Scientist: What kind of surface does this binder cover?

Colleague: It covers mostly helical ground on the MPN domain-containing protein from Bombilactobacillus mellifer, where leucines and a phenylalanine lie among positively charged arginines. The structures and the changes in binding we discuss all come from prediction, not from measurement.

Scientist: The target sequence is: MKLRELIAREGAQQLTTEQLFTVIIGSGTTTASAAMIAHLLGQISHDFAQITELNPKQLQQITGIGPANLARILAVIELSQRLSATPAHWKQPTVTLPNLGTYLVREYGDLLQEQLVGVFLDVHQCVLAEKCLFRGTYNHTTVDCREVIRLALQMPCAQIIIAHNHPSNNLIPSKADREFTQNLQTCCRLFQLELLDHLILGQRSFVSLKEKGLM

The starting design, a helical minibinder of 91 residues, is: MSEDEAEREFRRSVADALLPADGKLSEEDRARLRRYLYARLGDDVLRDLSDEEFNLYLDYIADVSVGRDPAVPPEERERIVEKVDAAAARR

In silico complex, binder last:
């Protein structure tokens, strides 16, 4: 399946950074495909971690980068820097369950892999951080409470919401989900933190364990 | 070091020490947890908890952190937690 078709079906968030650059480059050259150019770009930028530190001369050394591809790559890097100067993607002054749940469904509900996400809040219910706690395809490993607490203690966190998507779109919490939630809730209380909710995310909706009386 | 920087460094120190994978707290781990609780609760913890009760609280934290059934009896767990919650509410 072509990457453009994958974006149209599943969204750009399903692509790796290399695949995103493949799409942006579009057509390769007679000497290098778009995928090859994107791969080489990843190699010289330390898996894209240092992409903003490369100058045009370094980019031009990559086989297949001519004036057109160079312009596209530089434009994407510049645009990403301008958009990163915009305030955080979560800009609401306080969290409410409807607005956070809707946001999380849009961000995670269509993902093909199960991910457990932690949303860390201060005493005013403003978001301090949104962290992926676990990502798995066939892995039954759950994040134990220690990792959640470790992250929370590194910031002035008062409250936590956890969420994970069910790729099946089945919103019924499993026994494992409920047991993890209960243990995390106890662990949070002992550290004077509050686990506000656990959200099960589907493609278009979510279930709150707190609203269902399951925590 | 500023007070905010010291608080962040202290929080990292507690997190790193708190979470041994086997749930066994060394004496150094216990000292770090004690410092954390004092920093969050102030002197109120000292008024409400004996040293023995405080060590039971740390044992409870350790068991819960690794998903182990706590050794502290349920009635004692609730009594100790109520004391800590009451101290926290007074801040």

How do they meet?

Colleague: The binder's fourth helix lies against the target's Thr186, Cys187, Leu190 and Phe191. Its first helix reaches Arg150 and Leu153, its second Phe191 and Gln192, and its fifth Arg189. Every residue we mention numbered above 91 is the target's, and the rest are the binder's.

Scientist: The first trial is Arg12→Glu/Tyr57→Val/Ser65→Gln. Arg12 grazes the target's Gln154, Tyr57 packs against Leu190 and hydrogen-bonds to its backbone, and Ser65 rests against Arg146. What happens?

Colleague: It is expected to be a much weaker binder, and no reliable pose emerges. Valine lacks tyrosine's reach and hydroxyl, and glutamine may crowd the space beside Arg146, but the three changes can't be separated. The starting design remains the current lead.

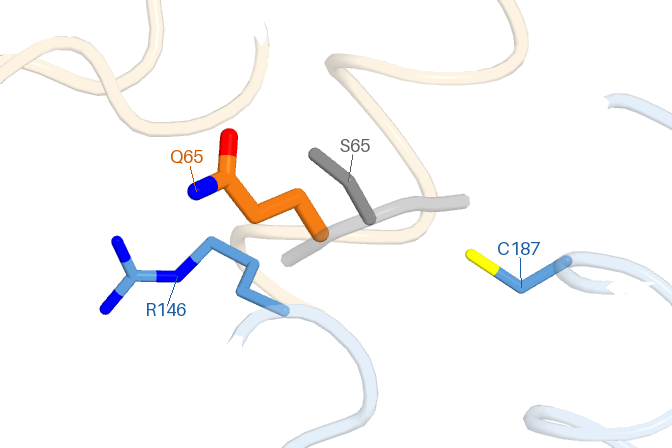
Ser65→Gln laid onto the earlier pose near Arg146 and Cys187, with the old side chain gray, the new one orange and the target's residues blue. The close-ups each come from a single predicted structure, whose polar contacts are dashed; some don't hold up in repeat predictions, and the text doesn't count them.

Scientist: What about Asp16→Ala/Leu41→Met? Asp16 just brushes the target's Arg150, and Leu41, in the second helix, sits against Gln192.

Colleague: That brings a large predicted gain and becomes the current lead. Ala16 still only brushes Arg150, while Met41 touches Phe191 as well as Gln192. Leu37 also meets Phe191 and Arg40 meets Leu193, though Arg11 leaves Leu153. Flexible methionine may help the second helix settle around the phenylalanine, but the credit belongs to the pair.

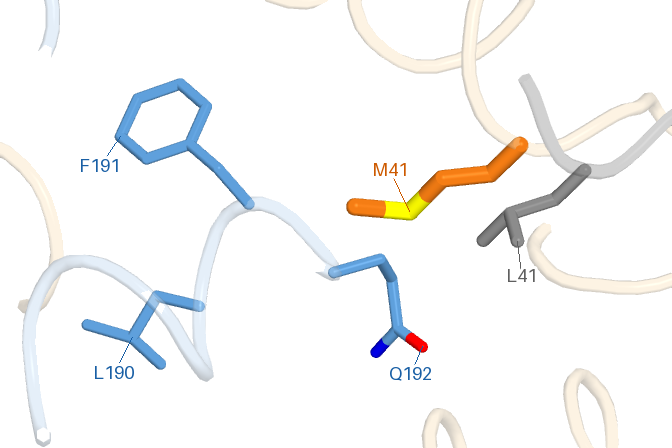
Leu41→Met beside the target's Leu190, Phe191 and Gln192.

Scientist: Then Ala21→Glu, at a loop position that barely reaches the target's Arg146?

Colleague: Predicted affinity is far lower, so it is dropped. Glu21 forms no salt bridge and hardly touches the arginine. Leu37 and Met41 both lose Phe191, and Arg12 loses Gln154. The larger side chain may shift how the binder sits, though the local contacts don't show why.

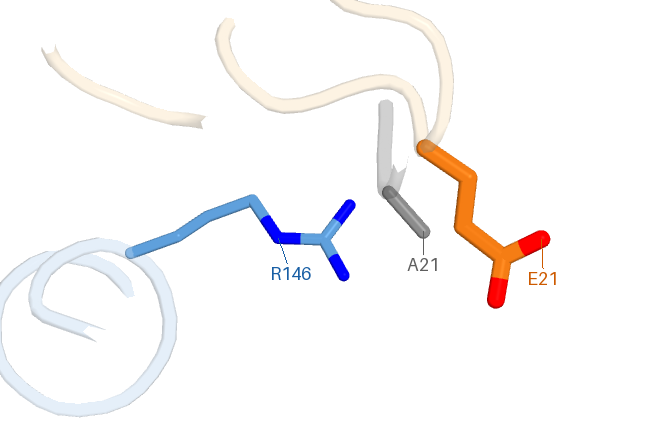
Ala21→Glu near the target's Arg146.

Scientist: Tyr57→Asn/Val64→Glu/Ser65→Thr alters the fourth helix. Tyr57 holds the target's Leu190. Val64 lies against Thr186, Cys187 and Leu190, with a backbone hydrogen bond to Asn183. Ser65 touches Arg146, and their backbones hydrogen-bond.

Colleague: The predicted loss is large, with no dependable placement of the binder, and the current lead stands. Removing an aromatic ring and putting a charge against a largely nonpolar patch could each be costly, and threonine adds bulk too. No single change can be blamed.

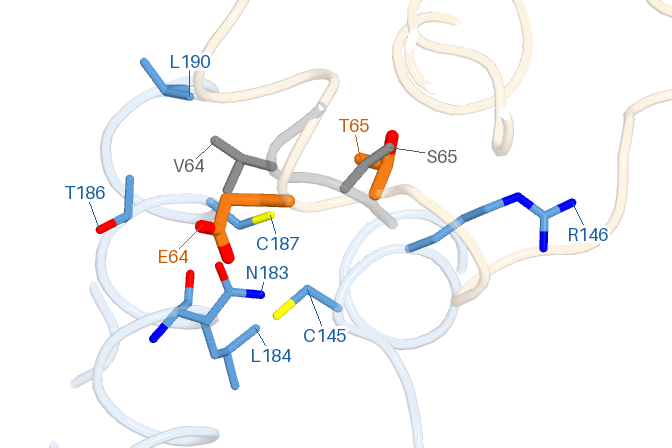
Val64→Glu/Ser65→Thr laid onto the earlier pose, with target residues including Arg146, Thr186, Cys187 and Leu190.

Scientist: How does Ala15→Ile fare? That first-helix alanine lightly touches the target's Arg150, Leu153 and Gln154.

Colleague: It is expected to hurt badly and isn't kept. Ile15 does pack against Leu153, but Arg40 loses Leu193 and Met41 loses Phe191. The branched side chain probably props the binder away from the target, gaining a local contact at the expense of others.

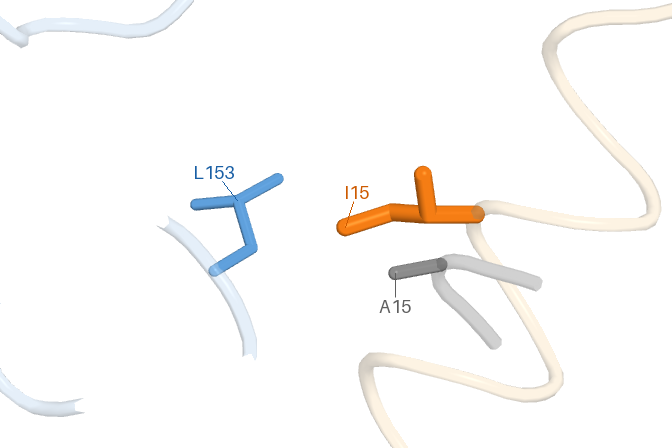
Ala15→Ile by the target's Leu153, with the old binder laid onto the new pose.

Scientist: Next is Asp48→Ala/Ser50→Thr/Asp85→Glu. The first two have no lasting target contact. Asp85, in the fifth helix, forms a salt bridge with Arg189 and a hydrogen bond with Gln192.

Colleague: This is expected to be a stronger binder and takes over as the current lead. Glu85 gives up the bond to Gln192 but keeps the salt bridge and now packs along Arg189. Glu78 also pairs with that arginine, and Leu33 reaches Phe191. Glutamate's extra length plausibly suits Arg189, although Ala48 and Thr50, still out of contact, could contribute indirectly.

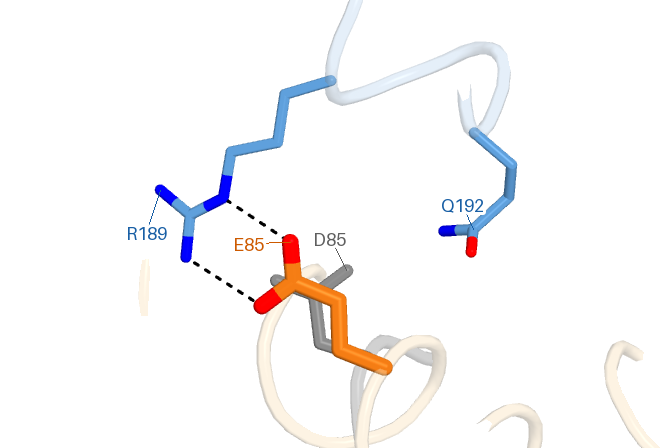
Asp85→Glu with the target's Arg189 and Gln192.

Scientist: And Arg12→Asn/Ser65→Met? Arg12 skims the target's Gln154, and Ser65 has its backbone hydrogen bond to Arg146.

Colleague: Predicted affinity is lower, so both are left behind. Asn12 makes no steady contact. Met65 lacks the hydrogen bond but packs against Arg146, Ile149, Cys187 and Phe191. Ala15 gains Arg150, and Leu18 gains Phe191 as Leu19 loses it. More contacts need not mean a better fit. Serine's small size may matter, though its replacements have all come with other changes.

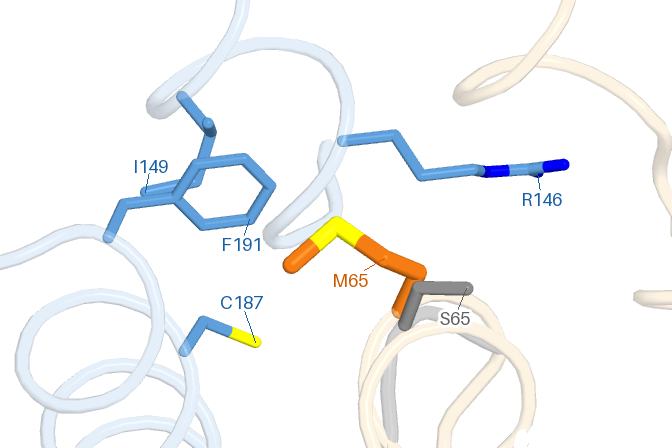
Ser65→Met among the target's Arg146, Ile149, Cys187 and Phe191, with the old binder laid onto the new pose.

Scientist: Consider Tyr36→Leu/Met41→His/Glu85→Gln. Tyr36, in the second helix, leans on the target's Leu153, Met41 on Phe191 and Gln192, and Glu85 pairs with Arg189.

Colleague: The variant is expected to bind far more weakly, its position is uncertain, and it is discarded. Glutamine removes the charge needed for the salt bridge, and histidine is more polar and less pliable than methionine. Either might matter, and leucine's part is unknown.

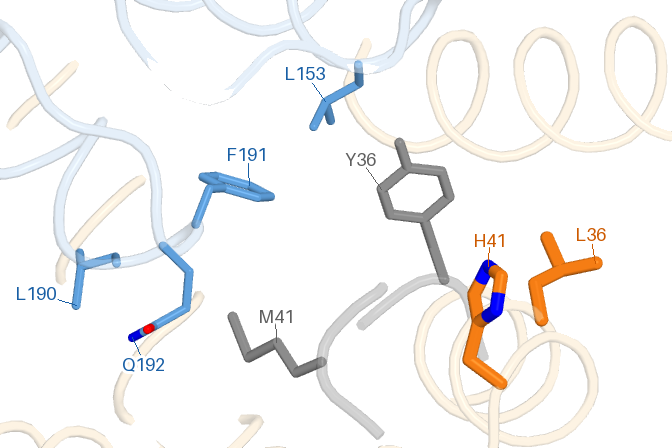
Met41→His/Tyr36→Leu laid onto the earlier pose near the target's Leu153, Leu190, Phe191 and Gln192.

Scientist: What about Tyr36→Val alone, replacing that ring against the target's Leu153?

Colleague: It is expected to help, and this design is now the current lead. Val36 scarcely touches Leu153, and no new contact explains the gain. The ring is evidently dispensable, and perhaps a smaller side chain eases the fit. That also suggests that losing the ring was not itself the trouble in the previous trial.

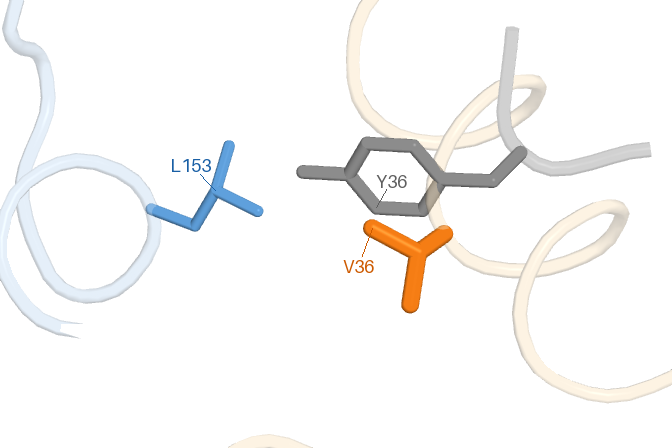
Tyr36→Val near the target's Leu153.

Scientist: Asp43→Glu/Asp44→Glu/Asp69→Glu lengthens two acids in the third helix and one in a loop. None has a stable target contact.

Colleague: Predicted affinity is about the same, and the current lead stays. The glutamates make no steady contact either, though Leu18 picks up Phe191. Keeping the same charge away from the interface probably alters little.

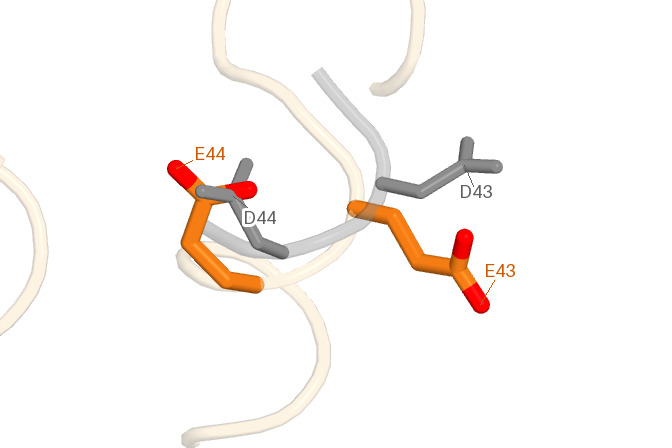
Asp43→Glu/Asp44→Glu, with no target residue near enough to draw.

Scientist: Does Ala6→Arg/Glu7→Arg matter? Both lie early in the first helix, without regular target contact.

Colleague: There is essentially no predicted change, so neither is adopted. Both arginines stay clear of the target, presumably too far away for the added positive charge to count.

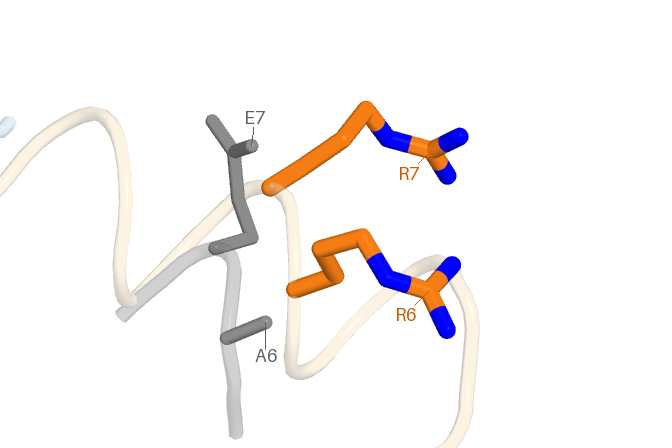
Ala6→Arg/Glu7→Arg, with no target residue within drawing range.

Scientist: And Val14→Ser, further along that helix, where the valine has no consistent target contact?

Colleague: Predicted binding holds level, and the current lead keeps its valine. Serine also stays off the target, so the interface doesn't seem to need a nonpolar group there.

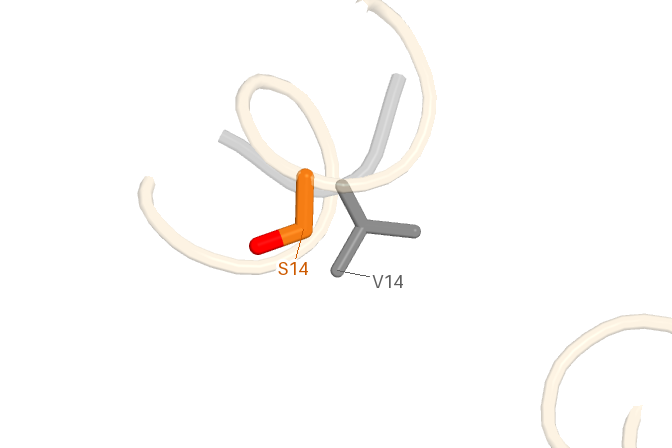
Val14→Ser, with the old binder laid onto the new pose and no target residue close enough to show.

Scientist: Suppose those contact-free positions are combined as Val14→Ser/Asp43→Glu/Asp44→Glu?

Colleague: The expected effect is neutral, and nothing is carried forward. None of the new side chains engages the target, in keeping with their separate trials.

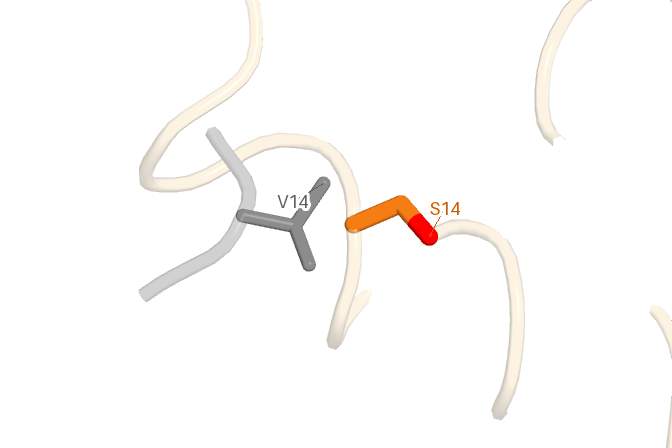
Val14→Ser, with no target residue near enough to appear.

Scientist: What of Ala17→Gly/Asp43→Glu, in the first and third helices? Neither original residue holds on to the target.

Colleague: Predicted affinity barely moves, leaving the current lead in place. Neither new residue makes steady contact, though Val14 now meets Arg150. Glycine can loosen a helix, but any such cost doesn't show here.

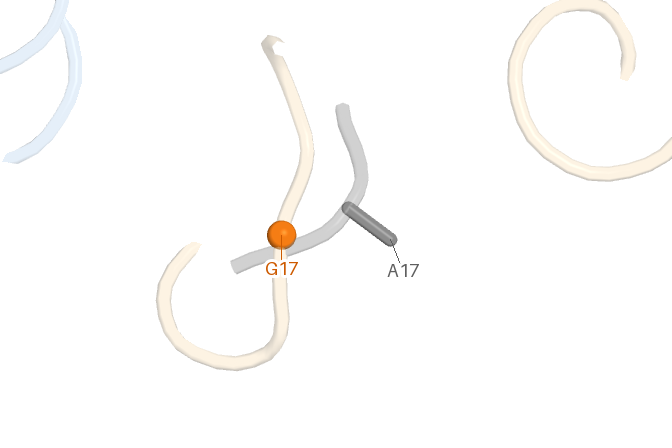
Ala17→Gly, with no target residue close enough to draw.

Scientist: Now take Ala15→Leu/Glu78→Arg/Val84→Arg. Ala15 rests against the target's Arg150. In the fifth helix, Glu78 forms a salt bridge with Arg189 and Val84 grazes Gln192.

Colleague: That gives a large predicted loss, with no trustworthy pose, and is set aside. Arg78 would face a like charge in Arg189, and Arg84 adds more positive charge nearby. Leu15 may crowd the interface, as isoleucine seemed to. Their shares can't be told apart.

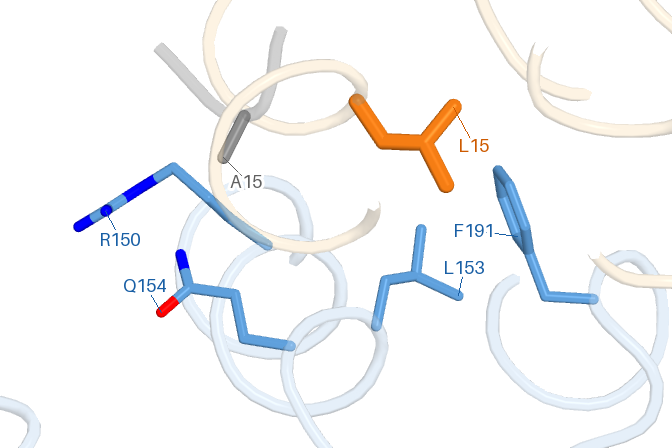
Ala15→Leu laid onto the earlier pose near the target's Arg150, Leu153, Gln154 and Phe191.

Scientist: How about Ala21→Gln/Leu37→Val? Ala21 is just within reach of the target's Arg146, and Leu37 presses against Phe191.

Colleague: It is expected to be a far weaker binder, so the current lead holds. Gln21 packs against Arg146, but Val37 falls out of contact. Leu33 loses Phe191, Tyr60 loses Thr186 and Val81 loses Arg189. Valine is probably too short, yet glutamate at 21 brought a large predicted loss alone, so bulk in that loop may share the blame.

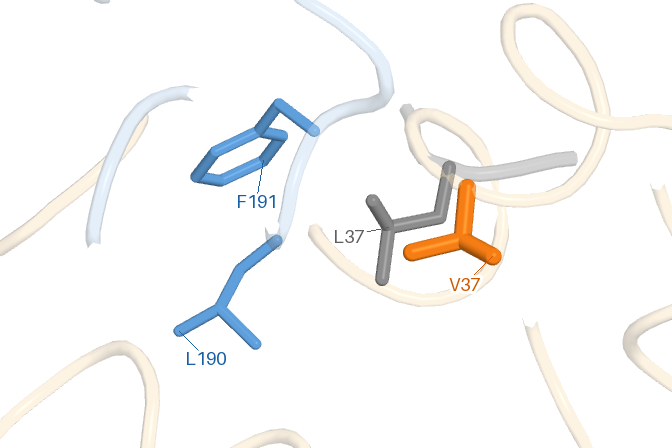
Leu37→Val beside the target's Leu190 and Phe191.

Scientist: And Asp69→Glu by itself, at a loop position with no steady target contact?

Colleague: No real change is predicted, and it isn't retained. The glutamate also stays away from the target, which likely explains the indifference.

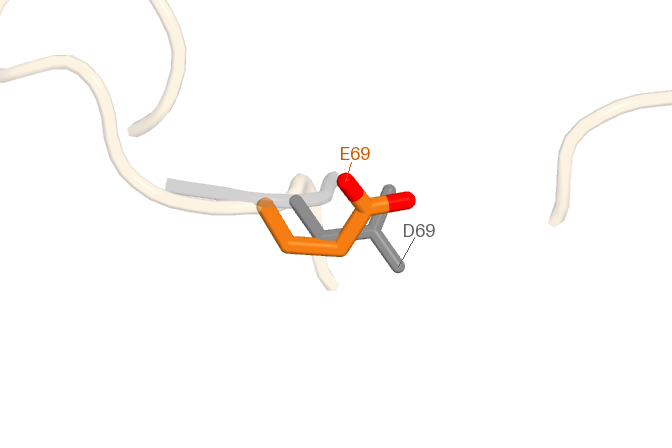
Asp69→Glu, with no target residue in drawing range.

Scientist: Which design comes out best overall?

Colleague: The one carrying Asp16→Ala/Tyr36→Val/Leu41→Met/Asp48→Ala/Ser50→Thr/Asp85→Glu. It is expected to be a much stronger binder than the start, and its interface is predicted with confidence.

Its sequence is: MSEDEAEREFRRSVAAALLPADGKLSEEDRARLRRVLYARMGDDVLRALTDEEFNLYLDYIADVSVGRDPAVPPEERERIVEKVEAAAARR

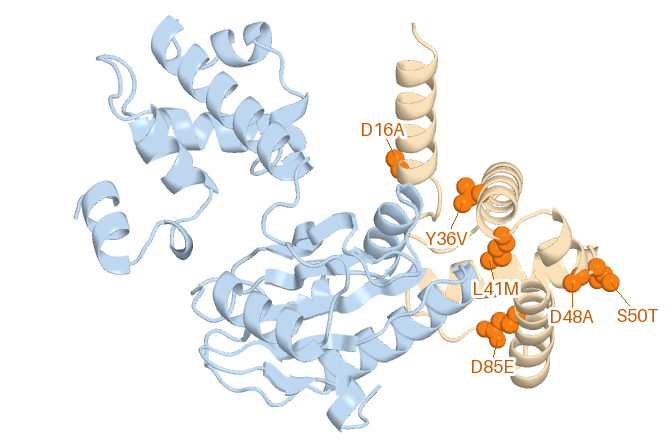
The final complex, with the target pale blue, the binder pale orange and the side chains that differ from the start as orange spheres.

Scientist: So what does this target want from a binder?

Colleague: The predictions favor nonpolar cover over the target's Leu190 and Phe191. The binder's Leu33, Leu37, Met41 and Ile61 surround Phe191, while Tyr57, Tyr60 and Ile61 cover Leu190 and Val64 lies on Thr186 and Cys187. Tyr57 and Arg40 add hydrogen bonds to the target's backbone, and Leu19 and Ser65 meet Arg146. Facing Arg189, the predictions favor glutamates at binder positions 78 and 85, with Val81 packed alongside.

They also favor small residues: alanine at 15 and 21, valine over tyrosine at 36, and probably serine at 65. Positions off the interface, such as 6, 7, 14, 17, 43, 44 and 69, tolerate the changes tried without a predicted gain. Avoid added bulk at 15 or 21, even when it makes a new contact. On the less certain evidence of combined changes, also avoid shortening Leu37 or Tyr57, putting polar groups at 41 or 64, and removing the negative charge opposite Arg189.